The target is large ribosomal subunit protein bL21.

Target sequence: MYAIIKTGGKQIKVEEGQTVYIEKLAAEAGETVTFEDVLFVGGDNVKVGNPTVEGATVTAKVEKQGRAKKITVFRYKPKKNVHKKQGHRQPYTKVTIEKINA

Starting nanobody, numbered sequentially along its chain: QVQLVESGGGLVQAGGSLRLSCAASGFTSSILIMHWYRQAPGKEREWVAAIATRNGGTHYADSVKGRFTISRDNAKNTVYLQMNSLKPEDTAVYYCNVFVDEGEGLVTNYWGQGTQVTVSA

A model of the two together, with the target as the first chain:
């Protein structure tokens, strides 16, 4: 059984027990979070969202907050806030999927 | 980078049959699920049927169970919807939709342009 959830503007395929890296959530390590935007549940009992599967949720435990490994190309100091090209470390939340409640 | 082309729509009398096709091209090996949706005039789009590409598992909305059959030709990356015992209430634009695994858990959905099905009394 798997689910497709929408979080942080992205659609992510998840399975129970899986560890995934998603867009940063405002949550602390050890906290349980609930995803309510479930678009699809696959496996033996398929449920299709219109646009979400009503009453379906995915719960996950926050493992840590982090940033992607830094890829730094030292070229110049930024002077403008409207254009960011380099040196960015994308924040993420590492979670372990606990339960797909469909 | 997946394109979907539906075909097979048309005008049919109640009790008749039609077979819809949806041909997928592009990165078709990453397709997880192929679906049919429909939208009748003045109504919201509703899901009709789905087929998983890996195990061929099928699922249907209650309103079409026993009348519609979804199937897939893996060699052609084509999904079909065999529609039997058609009713005027089945009149809608039928859309193909797929969920594609882009890698690293990312999923994108793609829609076709739709094919009209009209069931006359």
């Amino acid at each position: 059984m798997y689910a497709i959830i929408k979080t942080g503007g992205k659609q992510i395929k998840v399975e129970e027990g899986q560890t995934v890296y998603i867009e940063k959530l405002a949550a602390e390590a050890g906290e349980t979070v609930t995803f309510e935007d479930v678009l699809f549940v696959g496996g033996d009992n398929v449920k299709v969202g219109n646009p979400t599967v009503e009453g379906a949720t995915v719960t996950a435990k926050v493992e840590k907050q982090g940033r992607a490994k830094k890829i730094t190309v030292f070229r110049y100091k930024p002077k403008k806030n409207v254009h960011k090209k380099q040196g960015h470390r994308q924040p993420y939340t590492k979670v372990t999927i606990e339960k797909i409640n469909a | 980078q997946v394109q979907l082309v539906e075909s097979g729509g048309g005008l049919v009398q109640a009790g008749g049959s039609l077979r819809l096709s949806c041909a997928a091209s592009g990165f078709t090996s990453s397709i997880l699920i192929m679906h049919w949706y429909r939208q009748a005039p003045g109504k919201e789009r509703e899901w009709v049927a789905a087929i998983a590409t890996r195990n061929g598992g099928t699922h249907y909305a209650d309103s079409v169970k026993g009348r519609f059959t979804i199937s897939r030709d893996n060699a052609k990356n084509t999904v079909y919807l065999q529609m039997n015992s058609l009713k005027p209430e089945d009149t809608a634009v039928y859309y193909c939709n797929v969920f594609v695994d882009e890698g690293e858990g990312l999923v994108t959905n793609y829609w076709g342009q739709g094919t009209q099905v009209t069931v006359s009394a």

All structures here were modeled, and every binding outcome is a prediction from those models rather than a measurement.

The first design made three substitutions in the nanobody: His59Val, Gly105Trp and Val107Lys. His59, in CDR2, had packed against the target's Val46. In CDR3, Gly105 and Val107 had formed backbone hydrogen bonds with the target's Lys13 and Gln11, respectively, and Val107 also lay against Ile4, Gln11 and Lys13. The combination was predicted to weaken binding greatly. No reliable complex emerged, perhaps partly because a charged lysine was ill suited to valine's place beside Lys13.

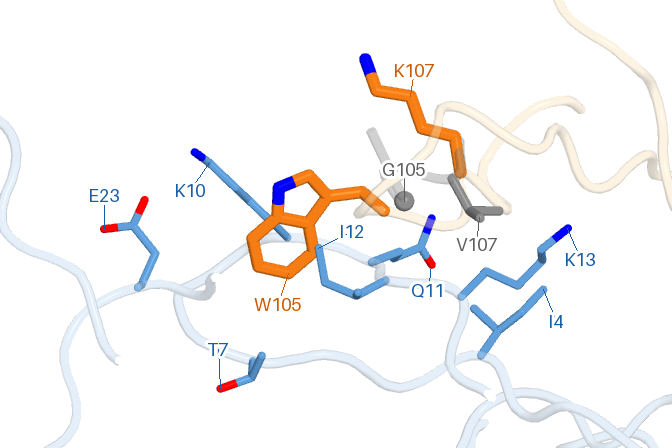
Val107Lys and Gly105Trp laid onto the parent's pose near target Ile4, Gln11 and Lys13, with old side chains gray, new ones orange and target residues blue. Throughout, dashed lines are the polar contacts of just the one model drawn; the text follows the consensus of the predictions, so the two can differ.

The starting nanobody remained the parent for Ile33Thr, Phe99Ala and Leu106Tyr. Ile33, in CDR1, had rested on the target's Phe40, Phe99 on Ile4 and Phe40, and Leu106 had only brushed Lys10, Gln11 and Ile12. The calculation strongly disfavored this design and could not place it confidently. Shrinking both partners of Phe40 may have removed too much nonpolar surface.

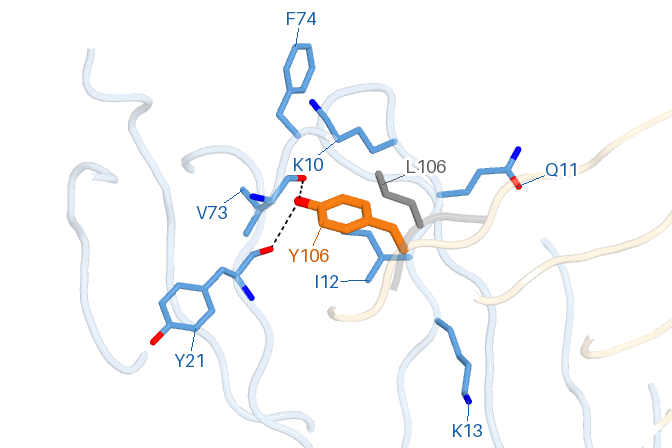
Leu106Tyr near target Lys10, Gln11 and Ile12.

Ile33Met and Gly105Lys changed a contact with the target's Phe40 and the residue paired with its Lys13 backbone. A predicted loss followed, with no dependable pose. Placing another positive charge near Lys13 was one possible cause.

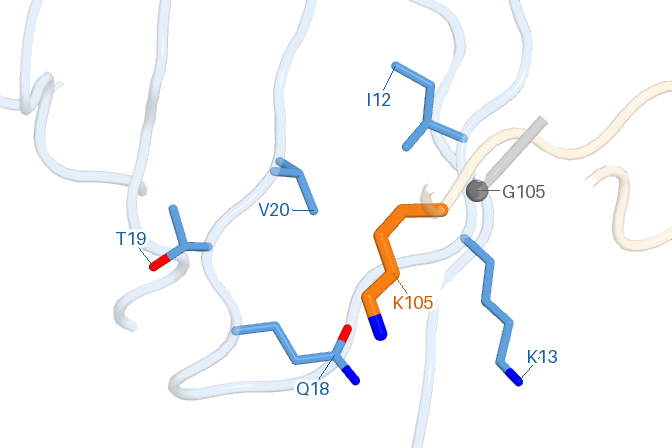
Gly105Lys near target Ile12, Lys13 and Val20.

Leu106Ile and Asn109Tyr altered CDR3 residues that had only grazed the target, both around Gln11. They were expected to reduce affinity sharply. The binding mode became uncertain, and such light original contacts did not explain why.

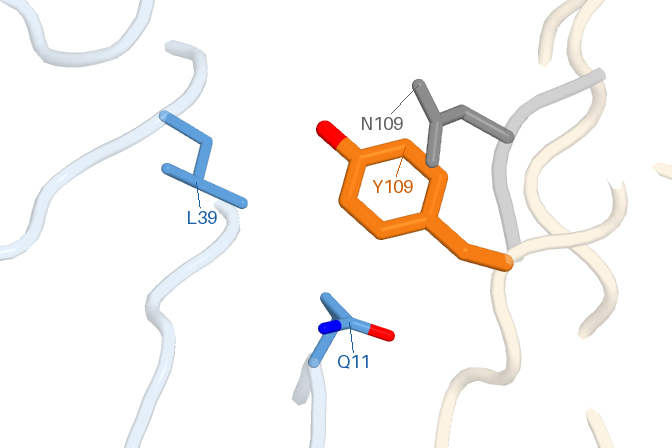
Asn109Tyr near target Gln11 and Leu39.

Next came Leu32Pro and Val107Ala. Leu32, in CDR1, had skimmed the target's Tyr2, Ile4 and Lys13, while Val107 sat firmly against the strand carrying Gln11. The pair was predicted to be very harmful, and the model settled on no clear arrangement. Alanine would fill less of valine's space, and proline may have distorted CDR1.

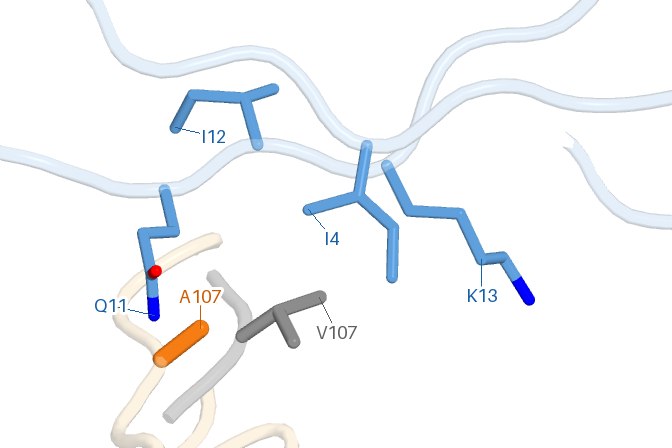
Val107Ala laid onto the parent's pose beside target Ile4, Gln11 and Lys13.

Leu32Asn was paired with Asp101Gly, replacing a light contact and a CDR3 salt bridge, both involving the target's Lys13. The result was a large predicted loss without a trustworthy pose. Glycine offered no side chain to meet Lys13 in any way and may also have loosened the loop.

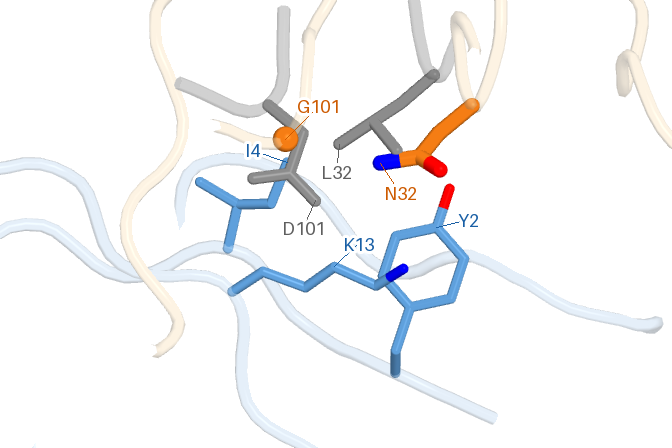
Leu32Asn and Asp101Gly near target Tyr2, Ile4 and Lys13.

His59Leu and Phe99Leu put leucines where rings had met the target's Val46 and its Ile4 and Phe40. This was predicted to weaken binding, and the nanobody's placement was unresolved. Hydrophobicity alone may not have replaced the shape of those rings.

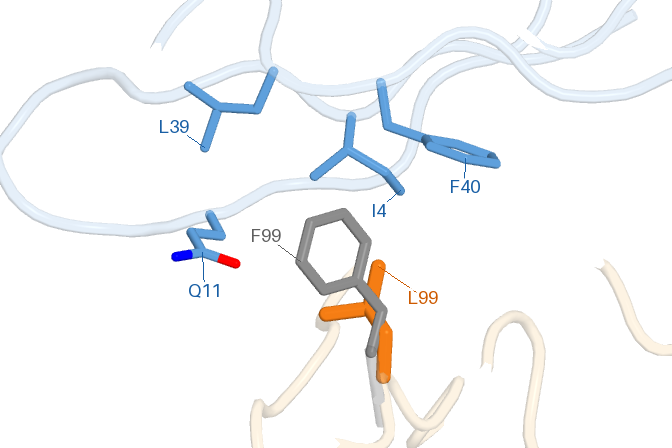
Phe99Leu near target Ile4, Leu39 and Phe40.

Leu32Val, Ile33Val and Thr108Leu affected the packing on the target's Phe40 and glancing contacts with Tyr2, Ile4, Lys13 and Gln11. The calculation disfavored the trio. With no convincing complex to inspect, the loss could not be traced to any one of them.

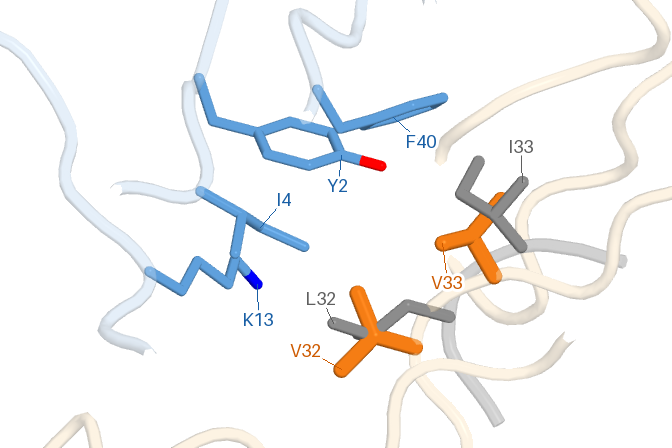
Leu32Val and Ile33Val near target Tyr2, Ile4, Lys13 and Phe40.

Asp101Leu and Gly105Tyr replaced both the salt bridge partner and the backbone partner of the target's Lys13. Together they were predicted to strengthen binding greatly, and this design became the parent. Leu101 packed against Lys13, whose long side chain is nonpolar below its charged tip. Tyr105 kept the backbone bond, lay on the target's Ile12 and Val20, and hydrogen bonded to the backbone of Tyr21. The binder's Val107 also gained contact with Ile12, although Phe99 left Phe40. The added nonpolar packing probably outweighed the lost salt bridge.

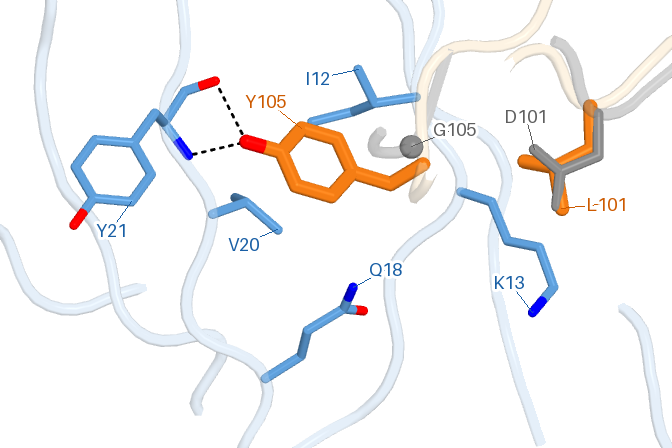
Gly105Tyr and Asp101Leu with target Ile12, Lys13, Val20 and Tyr21.

On this parent, Leu101Thr and Val107Pro changed the packing on the target's Lys13 and the backbone pairing with Gln11. Affinity was expected to fall steeply, and no firm pose was found. Proline lacks the amide hydrogen used in strand pairing, making it a plausible culprit.

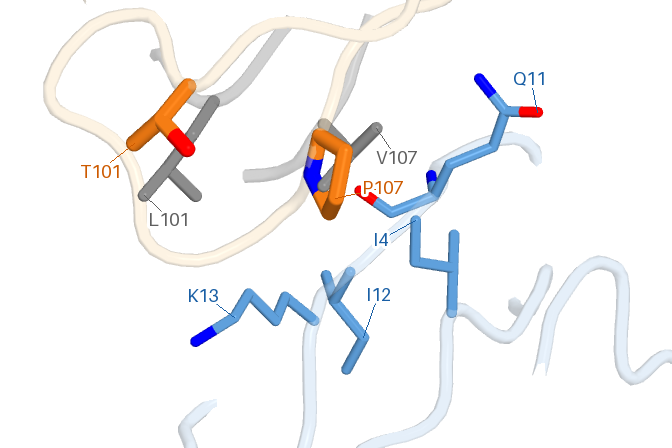
Val107Pro and Leu101Thr laid onto the parent's pose near target Ile4, Gln11 and Lys13.

Ile33Leu, Phe99Val and Tyr105Arg were tried together. The old residues had covered the target's Phe40, its Ile4 and Leu39, and its Ile12 and Val20, respectively. The design was predicted to be very harmful and could not be positioned reliably. Giving up both aromatic rings likely left those nonpolar surfaces poorly covered.

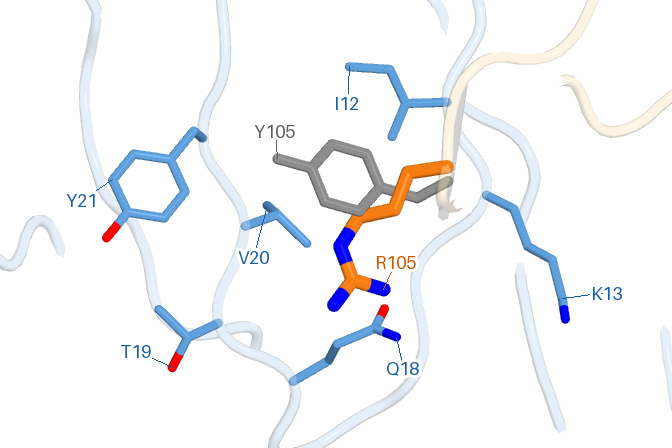
Tyr105Arg near target Ile12, Lys13, Val20 and Tyr21.

Phe99Leu and Leu101Phe swapped the side chains that had touched the target's Ile4 and Leu39 and its Lys13. The swap brought a large predicted loss and an ill-defined complex. Since overall composition was unchanged, the location of each shape evidently mattered.

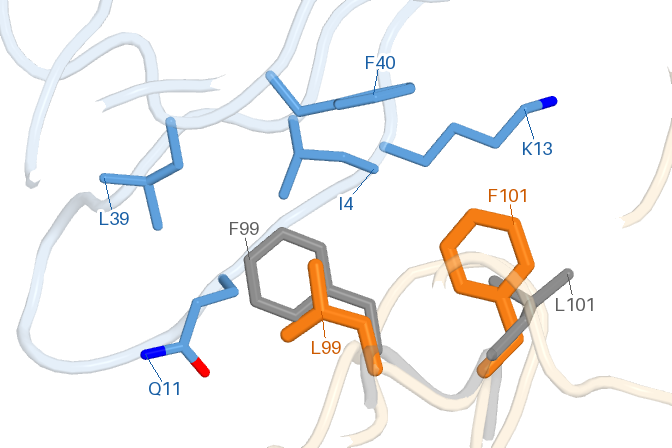
Phe99Leu and Leu101Phe near target Ile4, Lys13 and Leu39.

In CDR1, Leu32Pro and Ile33Leu replaced a faint contact with the target's Ile4 and Lys13 and a closer one with Phe40. They were strongly disfavored by the calculation. Leu33 still reached Phe40, but Pro32 made no lasting contact, and the binder's Val107 lost a hydrogen bond to the target's Gln11. Leu32 may have supported the loop's shape more than its light contacts suggested.

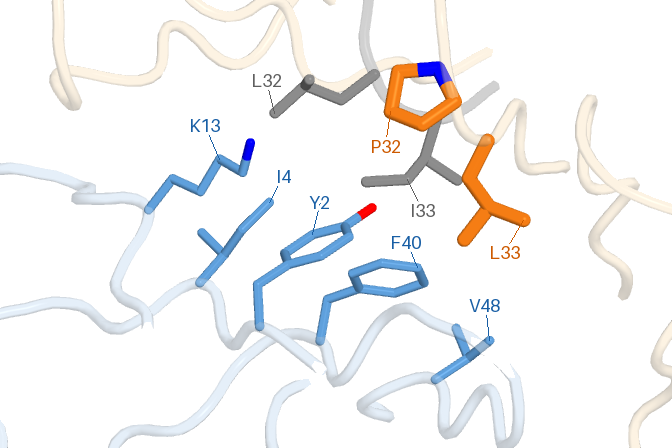
Ile33Leu and Leu32Pro near target Ile4, Lys13 and Phe40.

Leu32Ser and Tyr105Asn put small polar groups in place of the leucine near the target's Ile4 and Lys13 and the ring on Ile12 and Val20. Binding was predicted to weaken substantially. Ser32 had no stable partner, and Asn105 bonded to the Lys13 backbone but gave up Ile12, Val20 and Tyr21. Val107 lost its packing on Ile12 and a bond to Gln11. Renewed packing of the binder's His35 on Val48 and Phe99 on Phe40 apparently could not compensate.

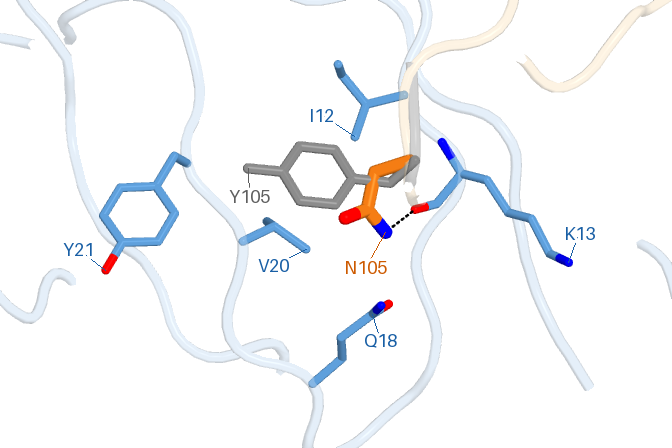
Tyr105Asn near target Ile12, Lys13, Val20 and Tyr21.

His35Asn and Asn109Gln changed a CDR1 residue that by now only skimmed the target's Val48 and a CDR3 residue hydrogen bonded to Gln11. The pair was predicted to be helpful and was carried forward as the new parent. Both replacements kept much the same contacts, while Val107 lost a bond to Gln11, so the contacts did not account for the gain.

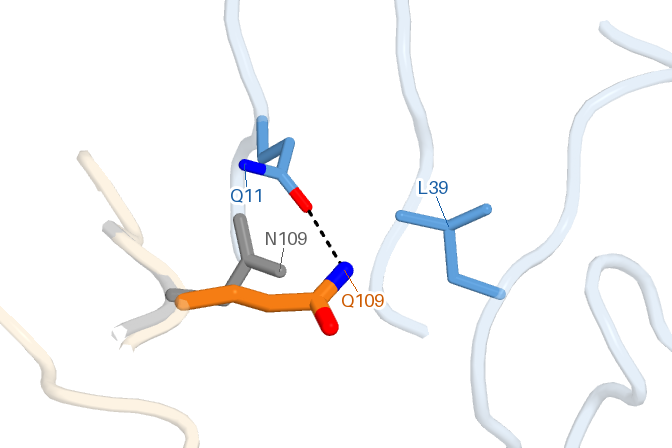
Asn109Gln near target Gln11 and Leu39.

Ile33Val and Glu104Asp shortened the residue on the target's Phe40 and a CDR3 residue with no persistent contact. They were predicted to be harmless, with no clear benefit, and the parent was retained. Val33 still packed on Phe40 and Asp104 stayed free, suggesting that the trimmed atoms had contributed little.

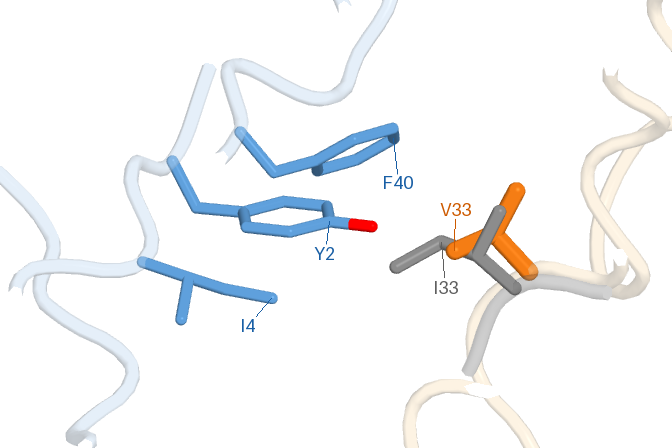
Ile33Val near target Tyr2, Ile4 and Phe40.

Ile33Phe, Tyr105Gln and Leu106Tyr replaced residues lying on the target's Phe40, its Ile12 and Val20, and its Lys10, respectively. They were expected to reduce affinity severely. Phe33 added contact with Ile4 and Tyr106 with Ile12, while Gln105 still touched Ile12 and Val20 but lacked the bond to Tyr21. Losing that bond and the ring at 105 may have been costly, or the added bulk may have fitted poorly.

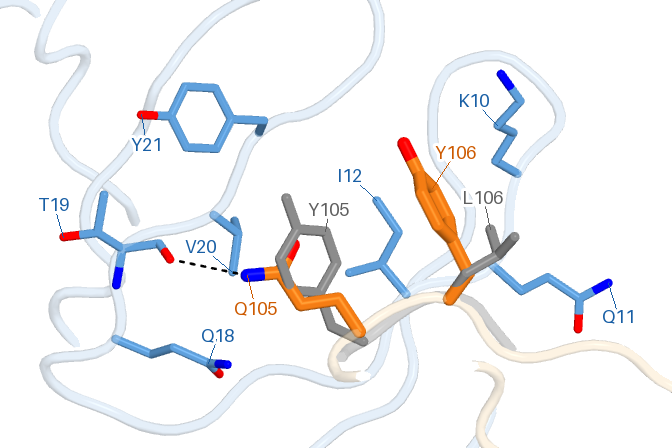
Tyr105Gln and Leu106Tyr near target Lys10, Ile12, Val20 and Tyr21.

Asn35Met and Tyr105Glu altered the slight contact with the target's Val48 and the ring spanning Ile12, Val20 and Tyr21. The calculation disfavored them. Met35 packed on Val48, but Glu105 lost Val20 and Tyr21, and the binder's Gln109 released Gln11. A charged side chain was probably a poor match for tyrosine's largely nonpolar site.

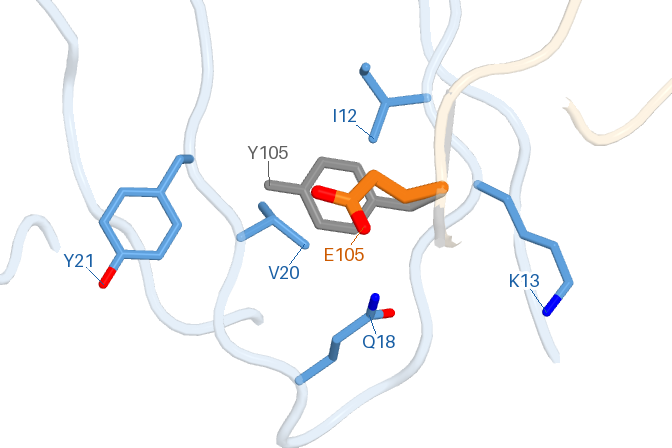
Tyr105Glu near target Ile12, Lys13, Val20 and Tyr21.

Ile33Val, Asn35Ile and Gly103Glu changed the partner of the target's Phe40, the weak contact with Val48, and a CDR3 glycine with no steady partner. This design gave a predicted gain and replaced the parent. Val33 stayed on Phe40, Ile35 packed against Val48, and Glu103 brushed the target's Val73 and Phe74, although Gln109 lost its bond to Gln11. Better nonpolar contact at Val48 was a plausible reason, but Asn35Ile was never tested alone.

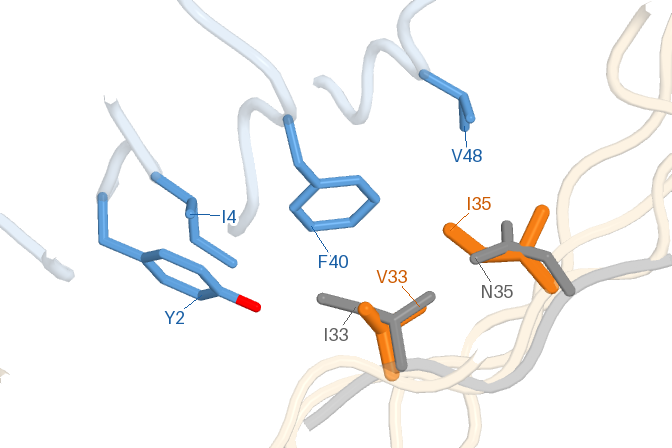
Ile33Val and Asn35Ile near target Phe40 and Val48.

That last design was the best overall, with a confidently modeled interface and a large predicted gain over the start. It carried Ile33Val, His35Ile, Asp101Leu, Gly103Glu, Gly105Tyr and Asn109Gln.

Final nanobody: QVQLVESGGGLVQAGGSLRLSCAASGFTSSILVMIWYRQAPGKEREWVAAIATRNGGTHYADSVKGRFTISRDNAKNTVYLQMNSLKPEDTAVYYCNVFVLEEEYLVTQYWGQGTQVTVSA

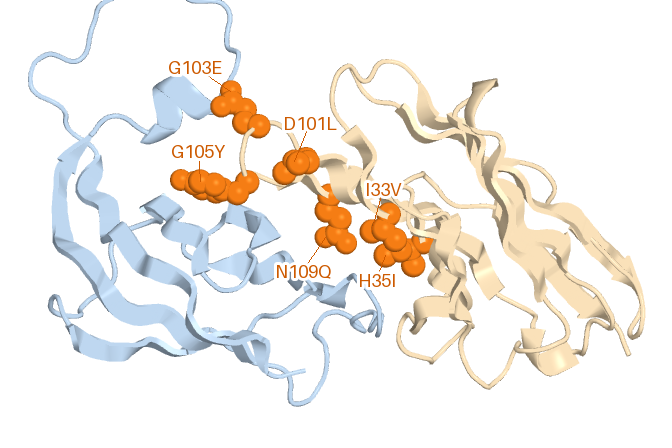
The final complex, with the target pale blue, the binder pale orange and side chains that differ from the start shown as orange spheres.

Taken together, the predictions favored a CDR3 that paired its backbone with the target's Gln11 and Lys13 and covered the surrounding nonpolar surface. The preferred binder residues were a compact valine at 107, against Ile4 and Ile12; a tyrosine at 105, spanning Ile12 and Val20 and bonding to the Tyr21 backbone; and a leucine at 101, along Lys13, where a salt bridge was dispensable. Phe99 supplied an aromatic ring for the target's Ile4 and Leu39, and Leu106 ended up against Phe74.

Outside CDR3, the calculation favored leucine at 32 beside the target's Lys13, valine or isoleucine at 33 on Phe40, and isoleucine at 35 on Val48. The binder's His59 and framework Trp47 covered the target's Val46 and Val48, while Tyr37 and Trp47 hydrogen bonded with Gly49 and Asn50, respectively.

The predictions argued against smaller side chains at binder position 99, charged or amide side chains at 105, lysine, alanine or proline at 107, and replacing Leu32 or Leu106. Even tryptophan at 105 appeared only in a disfavored design. Because every substitution came with others, these preferences remained inferences from combinations.